The target is a DUF4258 domain-containing protein from Betaproteobacteria, and the sequence used here may represent a single domain of it. Its binding site is built largely from β-strands, which present Glu60, Asp65, Val71, Thr73, Arg84 and the stretch from Ile102 to Met105. Loop residues such as Val66 and Glu107, and the helical His34, complete the surface.

Target sequence: MAQIPIPFQLSGPMALRLIREIAQDSSRVIVTTHARKRMRERRISLPQVLNCLVKGQIAEGPAQDVHGNWVCTLRWRDAGDFLRVAVALKHDVTTGHKVIVITVMYED

The binder is a nanobody, with residues numbered sequentially along the chain rather than by an antibody convention.

Starting sequence: QVQLQESGGGLVQPGGSLRLSCAASGDTDNIIMVGWYRQSPGKQRELVATILLYDDTNHVYSVKGRFTISRENAKNAWYLQMNSLKPEDTGVYYCHAFLLFSGSSWGQGTQVTVSS

The two are predicted to dock like this:
Amino acid sequence: MAQIPIPFQLSGPMALRLIREIAQDSSRVIVTTHARKRMRERRISLPQVLNCLVKGQIAEGPAQDVHGNWVCTLRWRDAGDFLRVAVALKHDVTTGHKVIVITVMYED
Amino acid sequence: QVQLQESGGGLVQPGGSLRLSCAASGDTDNIIMVGWYRQSPGKQRELVATILLYDDTNHVYSVKGRFTISRENAKNAWYLQMNSLKPEDTGVYYCHAFLLFSGSSWGQGTQVTVSS
């Protein structure tokens, strides 16, 4: 499976494909301190977050930062409630592409 | 919803500096990323600077070179410090907020004009 550089213009479907591919390897998914705090507060587990990355749909974005990283949100129906996860898709020249989990919450 | 209000634009000579401000109101806990875009006449808006609010790498300033983005300490205000301004920096500067829910929000824009 070809791994490509993050393109200059990233579509929602392409972002989703990249996120799903990256999330197959949980070592490439980095959870921020803020996201860990939210997970504890709302009793959201890492498996639930990973399921959202692998099975979810783009809800907002992608939007690009000045470093060429892409930020978006995904949503996934988890047992009757929608889980929403905000992520950044970052490229590291030494370690390759990573997905950074910025924050998580259930939709009301 | 989130409302954004820019200020600080104006006329400046080449080599000068300006500081733009963006104040957010409304559902501001919904903001994940703030950016500054600029639009020259006849061109599409282009990204100038971003700041990601919840990154563990902390205080990510996202502008290289002449422009620096920063957040007013624990407030819903952001600054774009623009130094060594050049005529090609002329344009309308927009504050943009990328939101956890409901897409994004844009300010009204503030004109920056760099001319001799």

All structures and binding outcomes described here are computed, not measured. Each variant is made from the best design so far, called the parent, and is compared with it.

The L99V variant looks, in prediction, like a far worse binder than the parent. The binder's Leu99, in CDR3, only grazes the target's Glu60 and Thr73, yet with valine the complex has no reliable pose. Lost contacts hardly explain this. Valine branches at the β-carbon, next to the backbone, and may disturb the conformation of the loop.

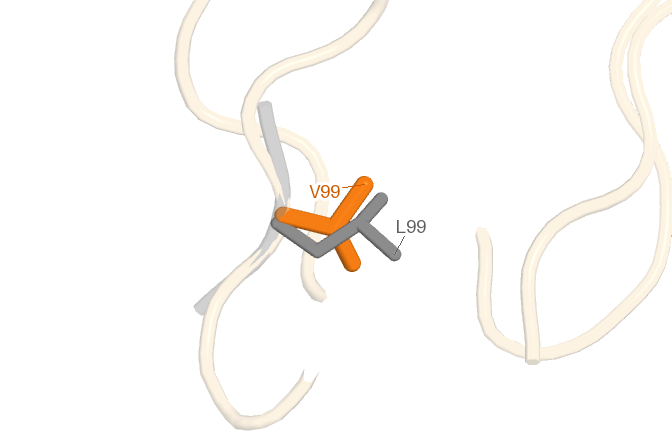
L99V is shown with the old side chain in gray and the new one in orange, while target residues, blue in these close-ups, are too distant to appear. Here and below, any dashes link polar atoms that lie close in one sampled model; the discussion ignores those that don't recur across predictions.

For the modelled complex, T50Y is a strongly affinity-reducing change. The binder's Thr50, in CDR2, rests against the target's Asp65 and Val66 and forms a hydrogen bond to the Val66 backbone. The tyrosine variant cannot be placed with confidence. A long aromatic side chain probably neither fits this space nor brings its hydroxyl to the same partner.

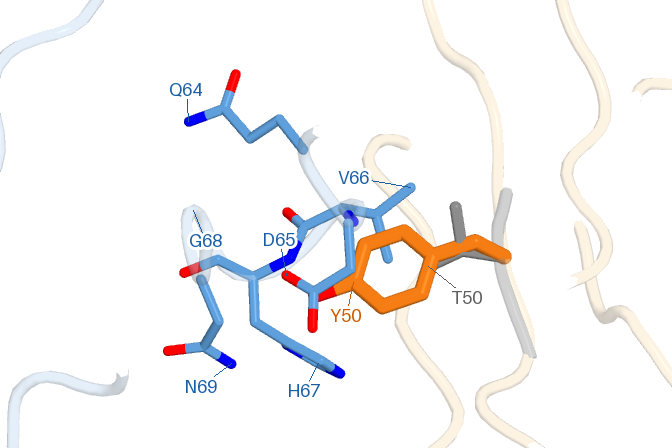
T50Y is laid onto the parent's pose, beside target residues Gln64 to Asn69.

Predicted binding under L99M is preserved. Methionine brushes the target's Glu60 and Thr73 just as leucine does, and the binder's neighboring Leu100 gains a contact with the target's Ala86. A flexible side chain without β-branching seems acceptable here but brings no advantage, so the parent is kept.

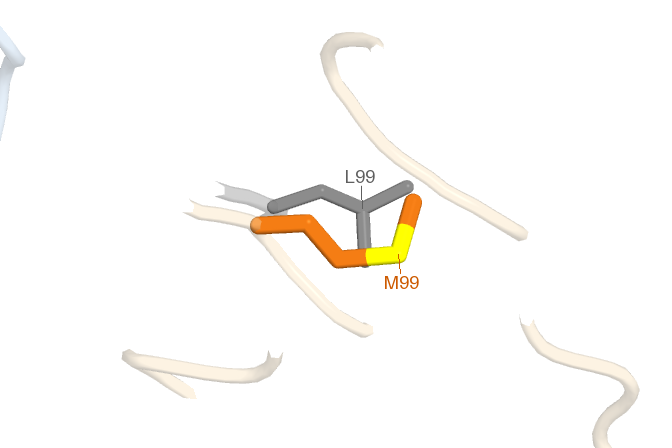
L99M is shown with no target residue near enough to be drawn.

The next variant, D56L+L100Y, is predicted to bind far more loosely than the parent. In CDR2, Asp56 touches the target's Thr32 and Thr33 and forms hydrogen bonds with Thr33, including its backbone. In CDR3, Leu100 lies against the target's Arg84, Thr103 and Met105 and makes a backbone hydrogen bond to Arg84. No dependable pose emerges for the variant. Either the missing carboxylate or crowding by the tyrosine ring could be responsible.

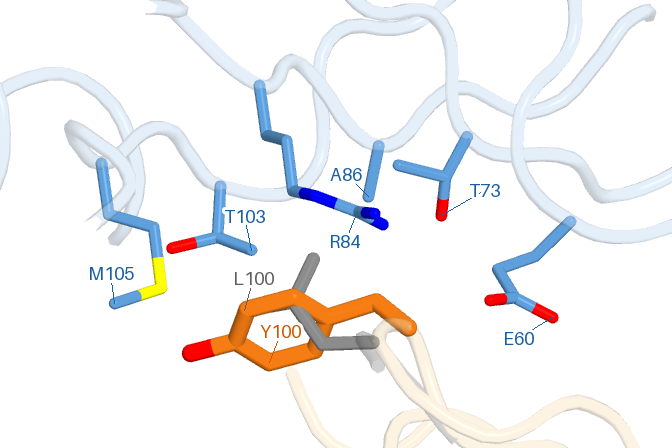
The L100Y replacement is shown among target residues Glu60, Thr73, Arg84, Ala86, Thr103 and Met105.

Introduced into this binder, L99I+G103K is a major setback for computed binding. The parent's Gly103, in CDR3, makes a backbone hydrogen bond to the target's Glu60. Lysine might seem a natural partner for that acid, but the variant finds no convincing binding position. Isoleucine is β-branched like valine, and replacing glycine restricts the backbone, so either change could distort the loop.

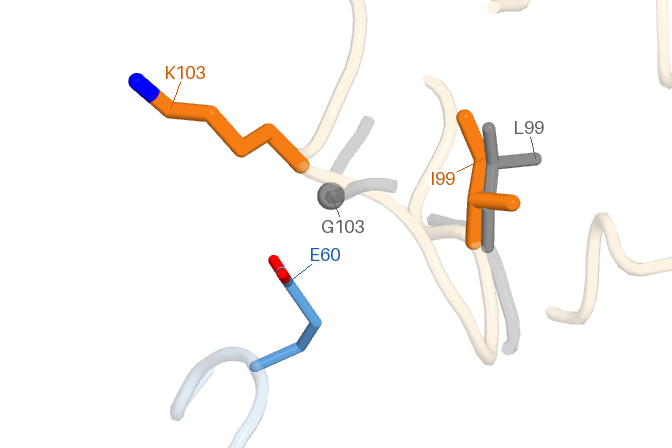
L99I+G103K is shown with the target's Glu60.

With F101W, predicted binding weakens. The binder's Phe101, in CDR3, spans the target's Arg84, Met105 and Glu107, whereas tryptophan keeps only the first two. Next door, Leu100 loses its packing against Arg84 and gains a backbone hydrogen bond to the target's Thr73. The larger ring appears to shift the loop into a poorer fit.

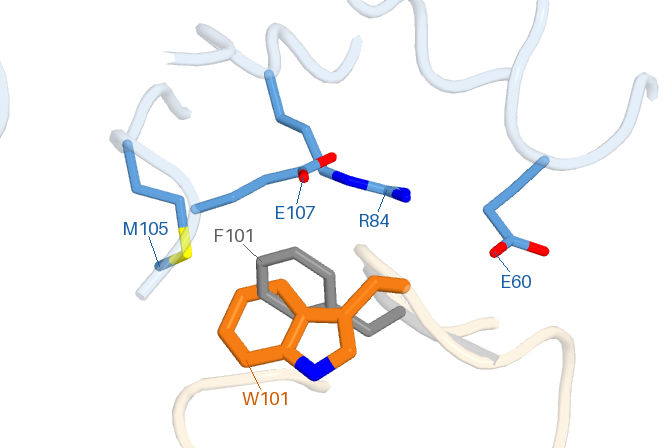
F101W is shown with target residues Glu60, Arg84, Met105 and Glu107.

The T50D+F98W variant is modelled as a much poorer binder than the parent. The binder's Phe98, in CDR3, covers the target's Glu60, Gly61, Ala63, Val71 and Cys72, and the variant has no trustworthy pose. Aspartate at position 50 would put a negative charge near the target's Asp65, while tryptophan enlarges a ring that is already closely surrounded. This pair alone cannot separate the two effects.

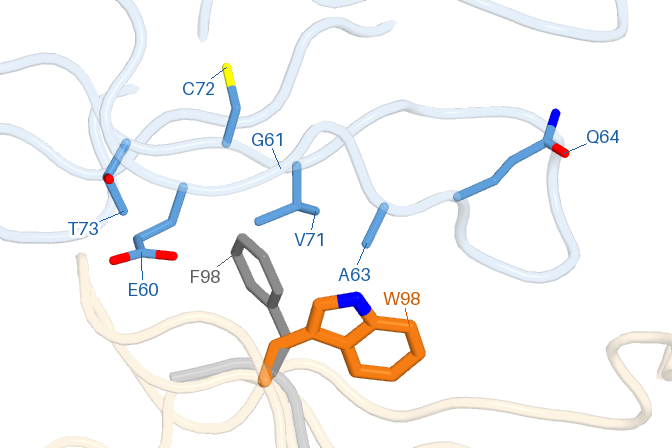
The F98W replacement is laid onto the parent's pose, among target residues including Glu60, Ala63, Val71 and Cys72.

L100M is computed to be an affinity-enhancing change. Methionine retains leucine's backbone hydrogen bond to the target's Arg84 and its packing with Arg84, Thr103 and Met105, and it also reaches Ala86. The longer, unbranched chain probably follows the strand surface more closely. This variant becomes the parent.

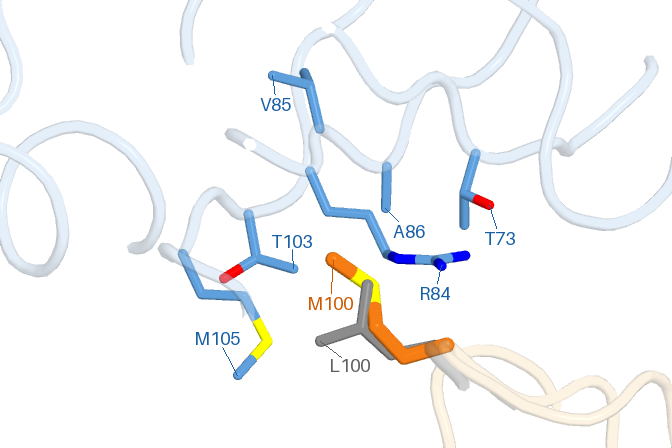
L100M is shown with target residues Thr73, Arg84, Val85, Ala86, Thr103 and Met105.

Predicted binding under F101V+G103F is impaired. Valine at 101 still meets the target's Arg84 and Met105 but falls short of Glu107. Phenylalanine at 103 loses glycine's backbone hydrogen bond to the target's Glu60 and only skims that residue. Farther away, the binder's framework Tyr61 loses contact with the target's His67. Both replacements give something up, and their shares of the loss are unknown.

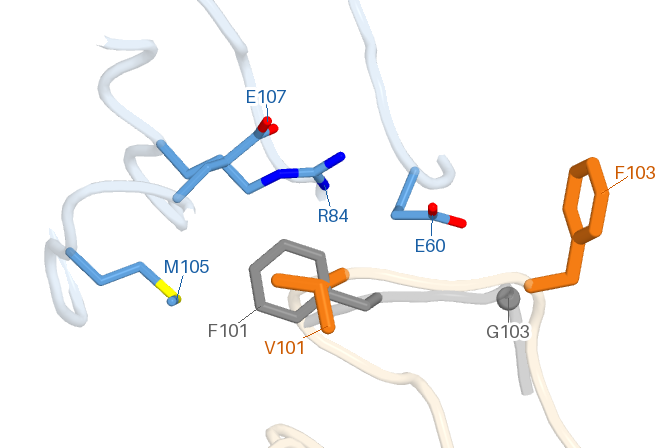
F101V+G103F is shown with target residues Glu60, Arg84, Met105 and Glu107.

The M33F variant is expected to hold the target far more loosely than the parent does. The binder's Met33, in CDR1, nestles against the target's Ala63, Asp65 and Val71. With phenylalanine, the pose becomes uncertain. Both residues are hydrophobic, which suggests that shape matters here: a rigid ring cannot bend around its neighbors as methionine can.

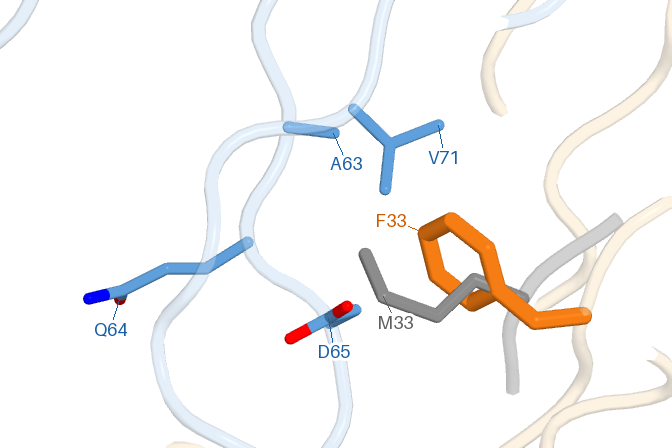
M33F is shown with target residues Ala63, Gln64, Asp65 and Val71.

Introduced alone, F98W is a severe setback for predicted binding. The seat that phenylalanine occupies, from the target's Glu60 across to Val71 and Cys72, gives way to no reliable arrangement. Tryptophan is thus damaging without any change at position 50, probably through excess bulk, and the effect of T50D remains unresolved.

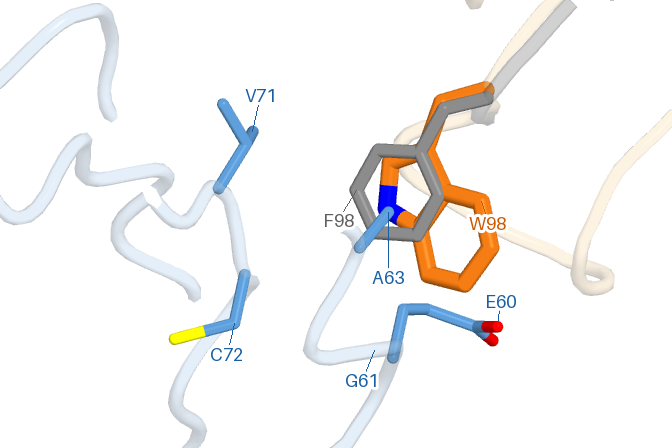
F98W is shown with target residues Glu60, Gly61, Ala63, Val71 and Cys72.

With F98P, modelled binding weakens sharply. This variant also lacks a credible pose. Proline removes the broad aromatic surface, constrains the backbone and has no amide hydrogen to donate. Together with the tryptophan result, this suggests a site closely matched to phenylalanine.

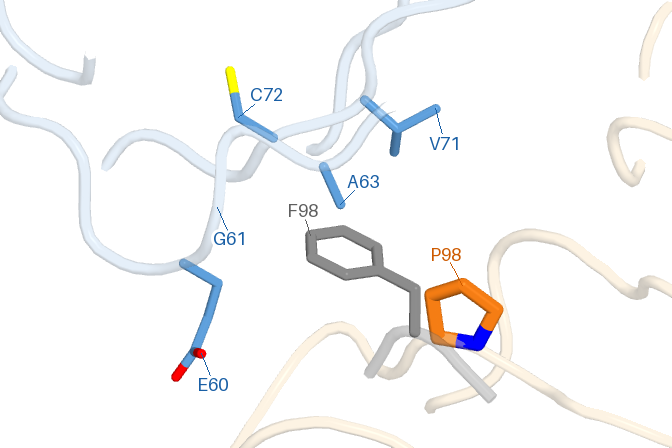
F98P is shown with target residues Glu60, Gly61, Ala63, Val71 and Cys72.

The Y54S+N58D variant looks, by computation, like a better binder than the parent. Both positions lie in the binder's CDR2. Tyr54 contacts the target's His34 and Ile102, whereas serine contacts Thr32 and Ile102. Neither asparagine nor aspartate at 58 touches the target consistently.

The surrounding loop readjusts. The binder's Leu53 now meets the target's His34 and Thr103, while Leu52 leaves Val71, and Asp56 loses its contact with Thr32 and its hydrogen bond to the Thr33 backbone. Removing the ring may let CDR2 settle better, although the added charge could also contribute. Both replacements pass into the new parent.

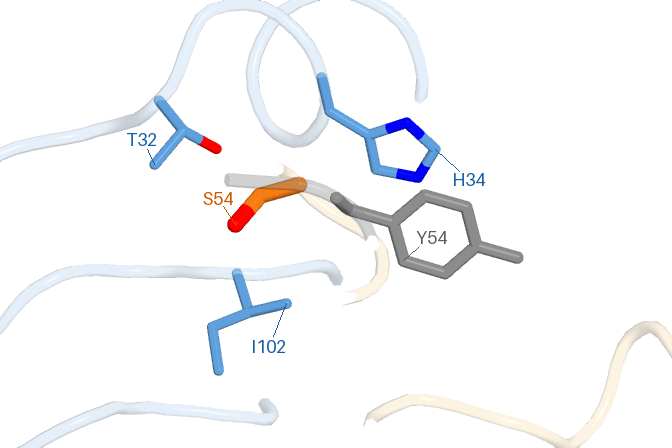
The Y54S replacement is shown with target residues Thr32, His34 and Ile102.

L99G is an affinity-neutral change in the prediction. Glycine retains only a faint contact with the target's Glu60. The binder's Met33 gains contacts with the target's Ala63 and Gln64, while Leu52 loses Ile102 and Ser102 loses its backbone hydrogen bond to Glu60. The side chain at 99 appears dispensable, which fits the idea that valine's problem is its branching. Leucine is retained.

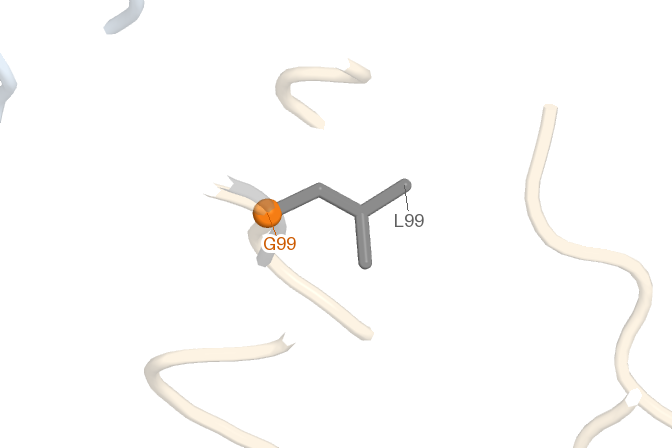
L99G is shown with no target residue within drawing distance.

Computed binding under F101N is greatly impaired. Asparagine touches only the target's Arg84, giving up Met105 and Glu107. The binder's Met100 gains a backbone hydrogen bond to the target's Thr73 but loses contact with Val85, and Leu52 loses Ile102. A small polar amide seems a poor substitute for a ring that covers the nonpolar Met105.

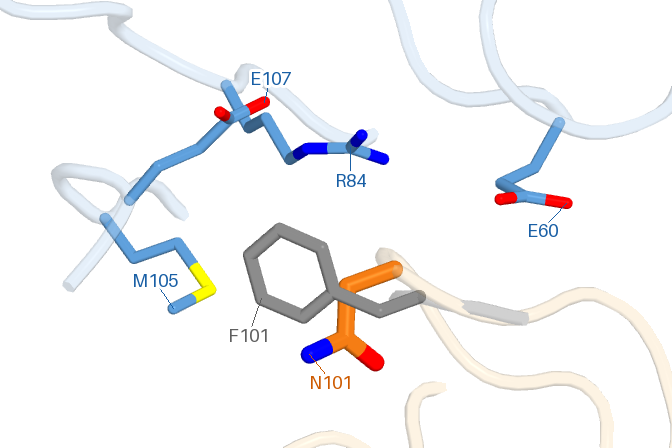
F101N is shown with target residues Glu60, Arg84, Met105 and Glu107.

The L53I variant is predicted to be a tighter binder than the parent. In CDR2, isoleucine keeps leucine's contact with the target's His34 but drops Thr103. Elsewhere, the binder's Ile32 gains the target's Ile102, Ser54 gains His34, and Met100 gains Thr73 while losing Val85. Since position 53 itself touches less, the benefit probably comes from better seating of its neighbors. The replacement is kept.

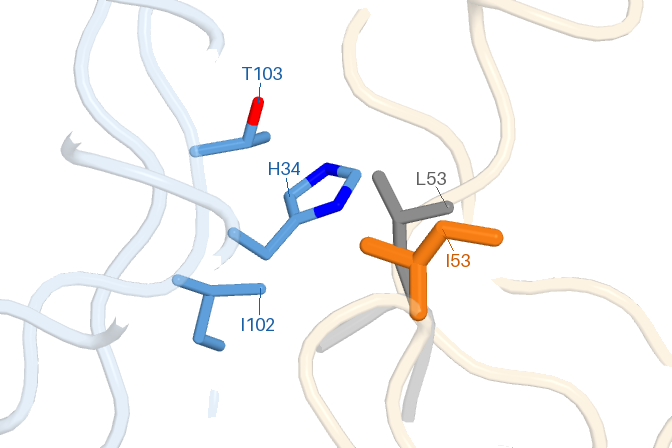
L53I is shown with target residues His34, Ile102 and Thr103.

The best design overall carries L53I+Y54S+N58D+L100M. It is predicted to bind far better than the starting nanobody, and its interface is modelled with confidence.

Final sequence: QVQLQESGGGLVQPGGSLRLSCAASGDTDNIIMVGWYRQSPGKQRELVATILISDDTDHVYSVKGRFTISRENAKNAWYLQMNSLKPEDTGVYYCHAFLMFSGSSWGQGTQVTVSS

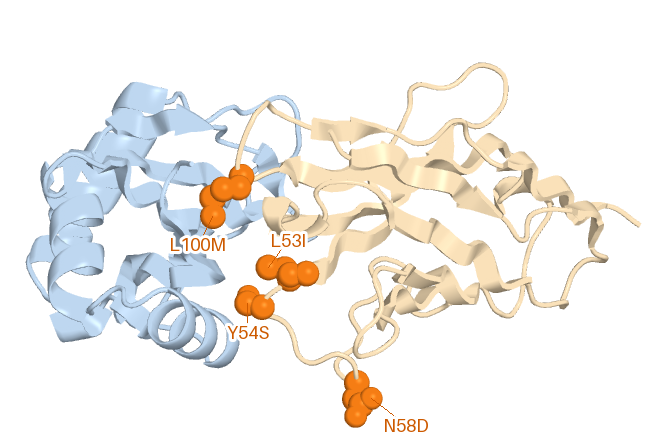
The whole final complex is shown with the target in pale blue, the binder in pale orange and the side chains that differ from the start as orange spheres.

For this target, the predictions favor a binder whose CDR3 fits the strands closely. They favor phenylalanine at 98 over the target's Ala63 and Val71, flexible methionine at 100 reaching Ala86, and phenylalanine at 101 spanning Arg84, Met105 and Glu107. Backbone hydrogen bonds from binder positions 100, 102 and 103 to the target's Arg84 and Glu60 accompany this packing, while position 99 tolerates leucine, methionine or glycine.

Outside CDR3, they favor flexible Met33 and small, hydrogen-bonding Thr50 beside the target's Asp65. Near the target's His34, they favor Ile53 and a small Ser54, the latter tested only together with Asp58. They argue against larger rings at 33, 50, 98 and 101, proline at 98, a small polar residue at 101 and, probably, β-branching at 99. Replacements of Asp56 and Gly103 fare poorly but appear only in pairs, so their individual effects remain open.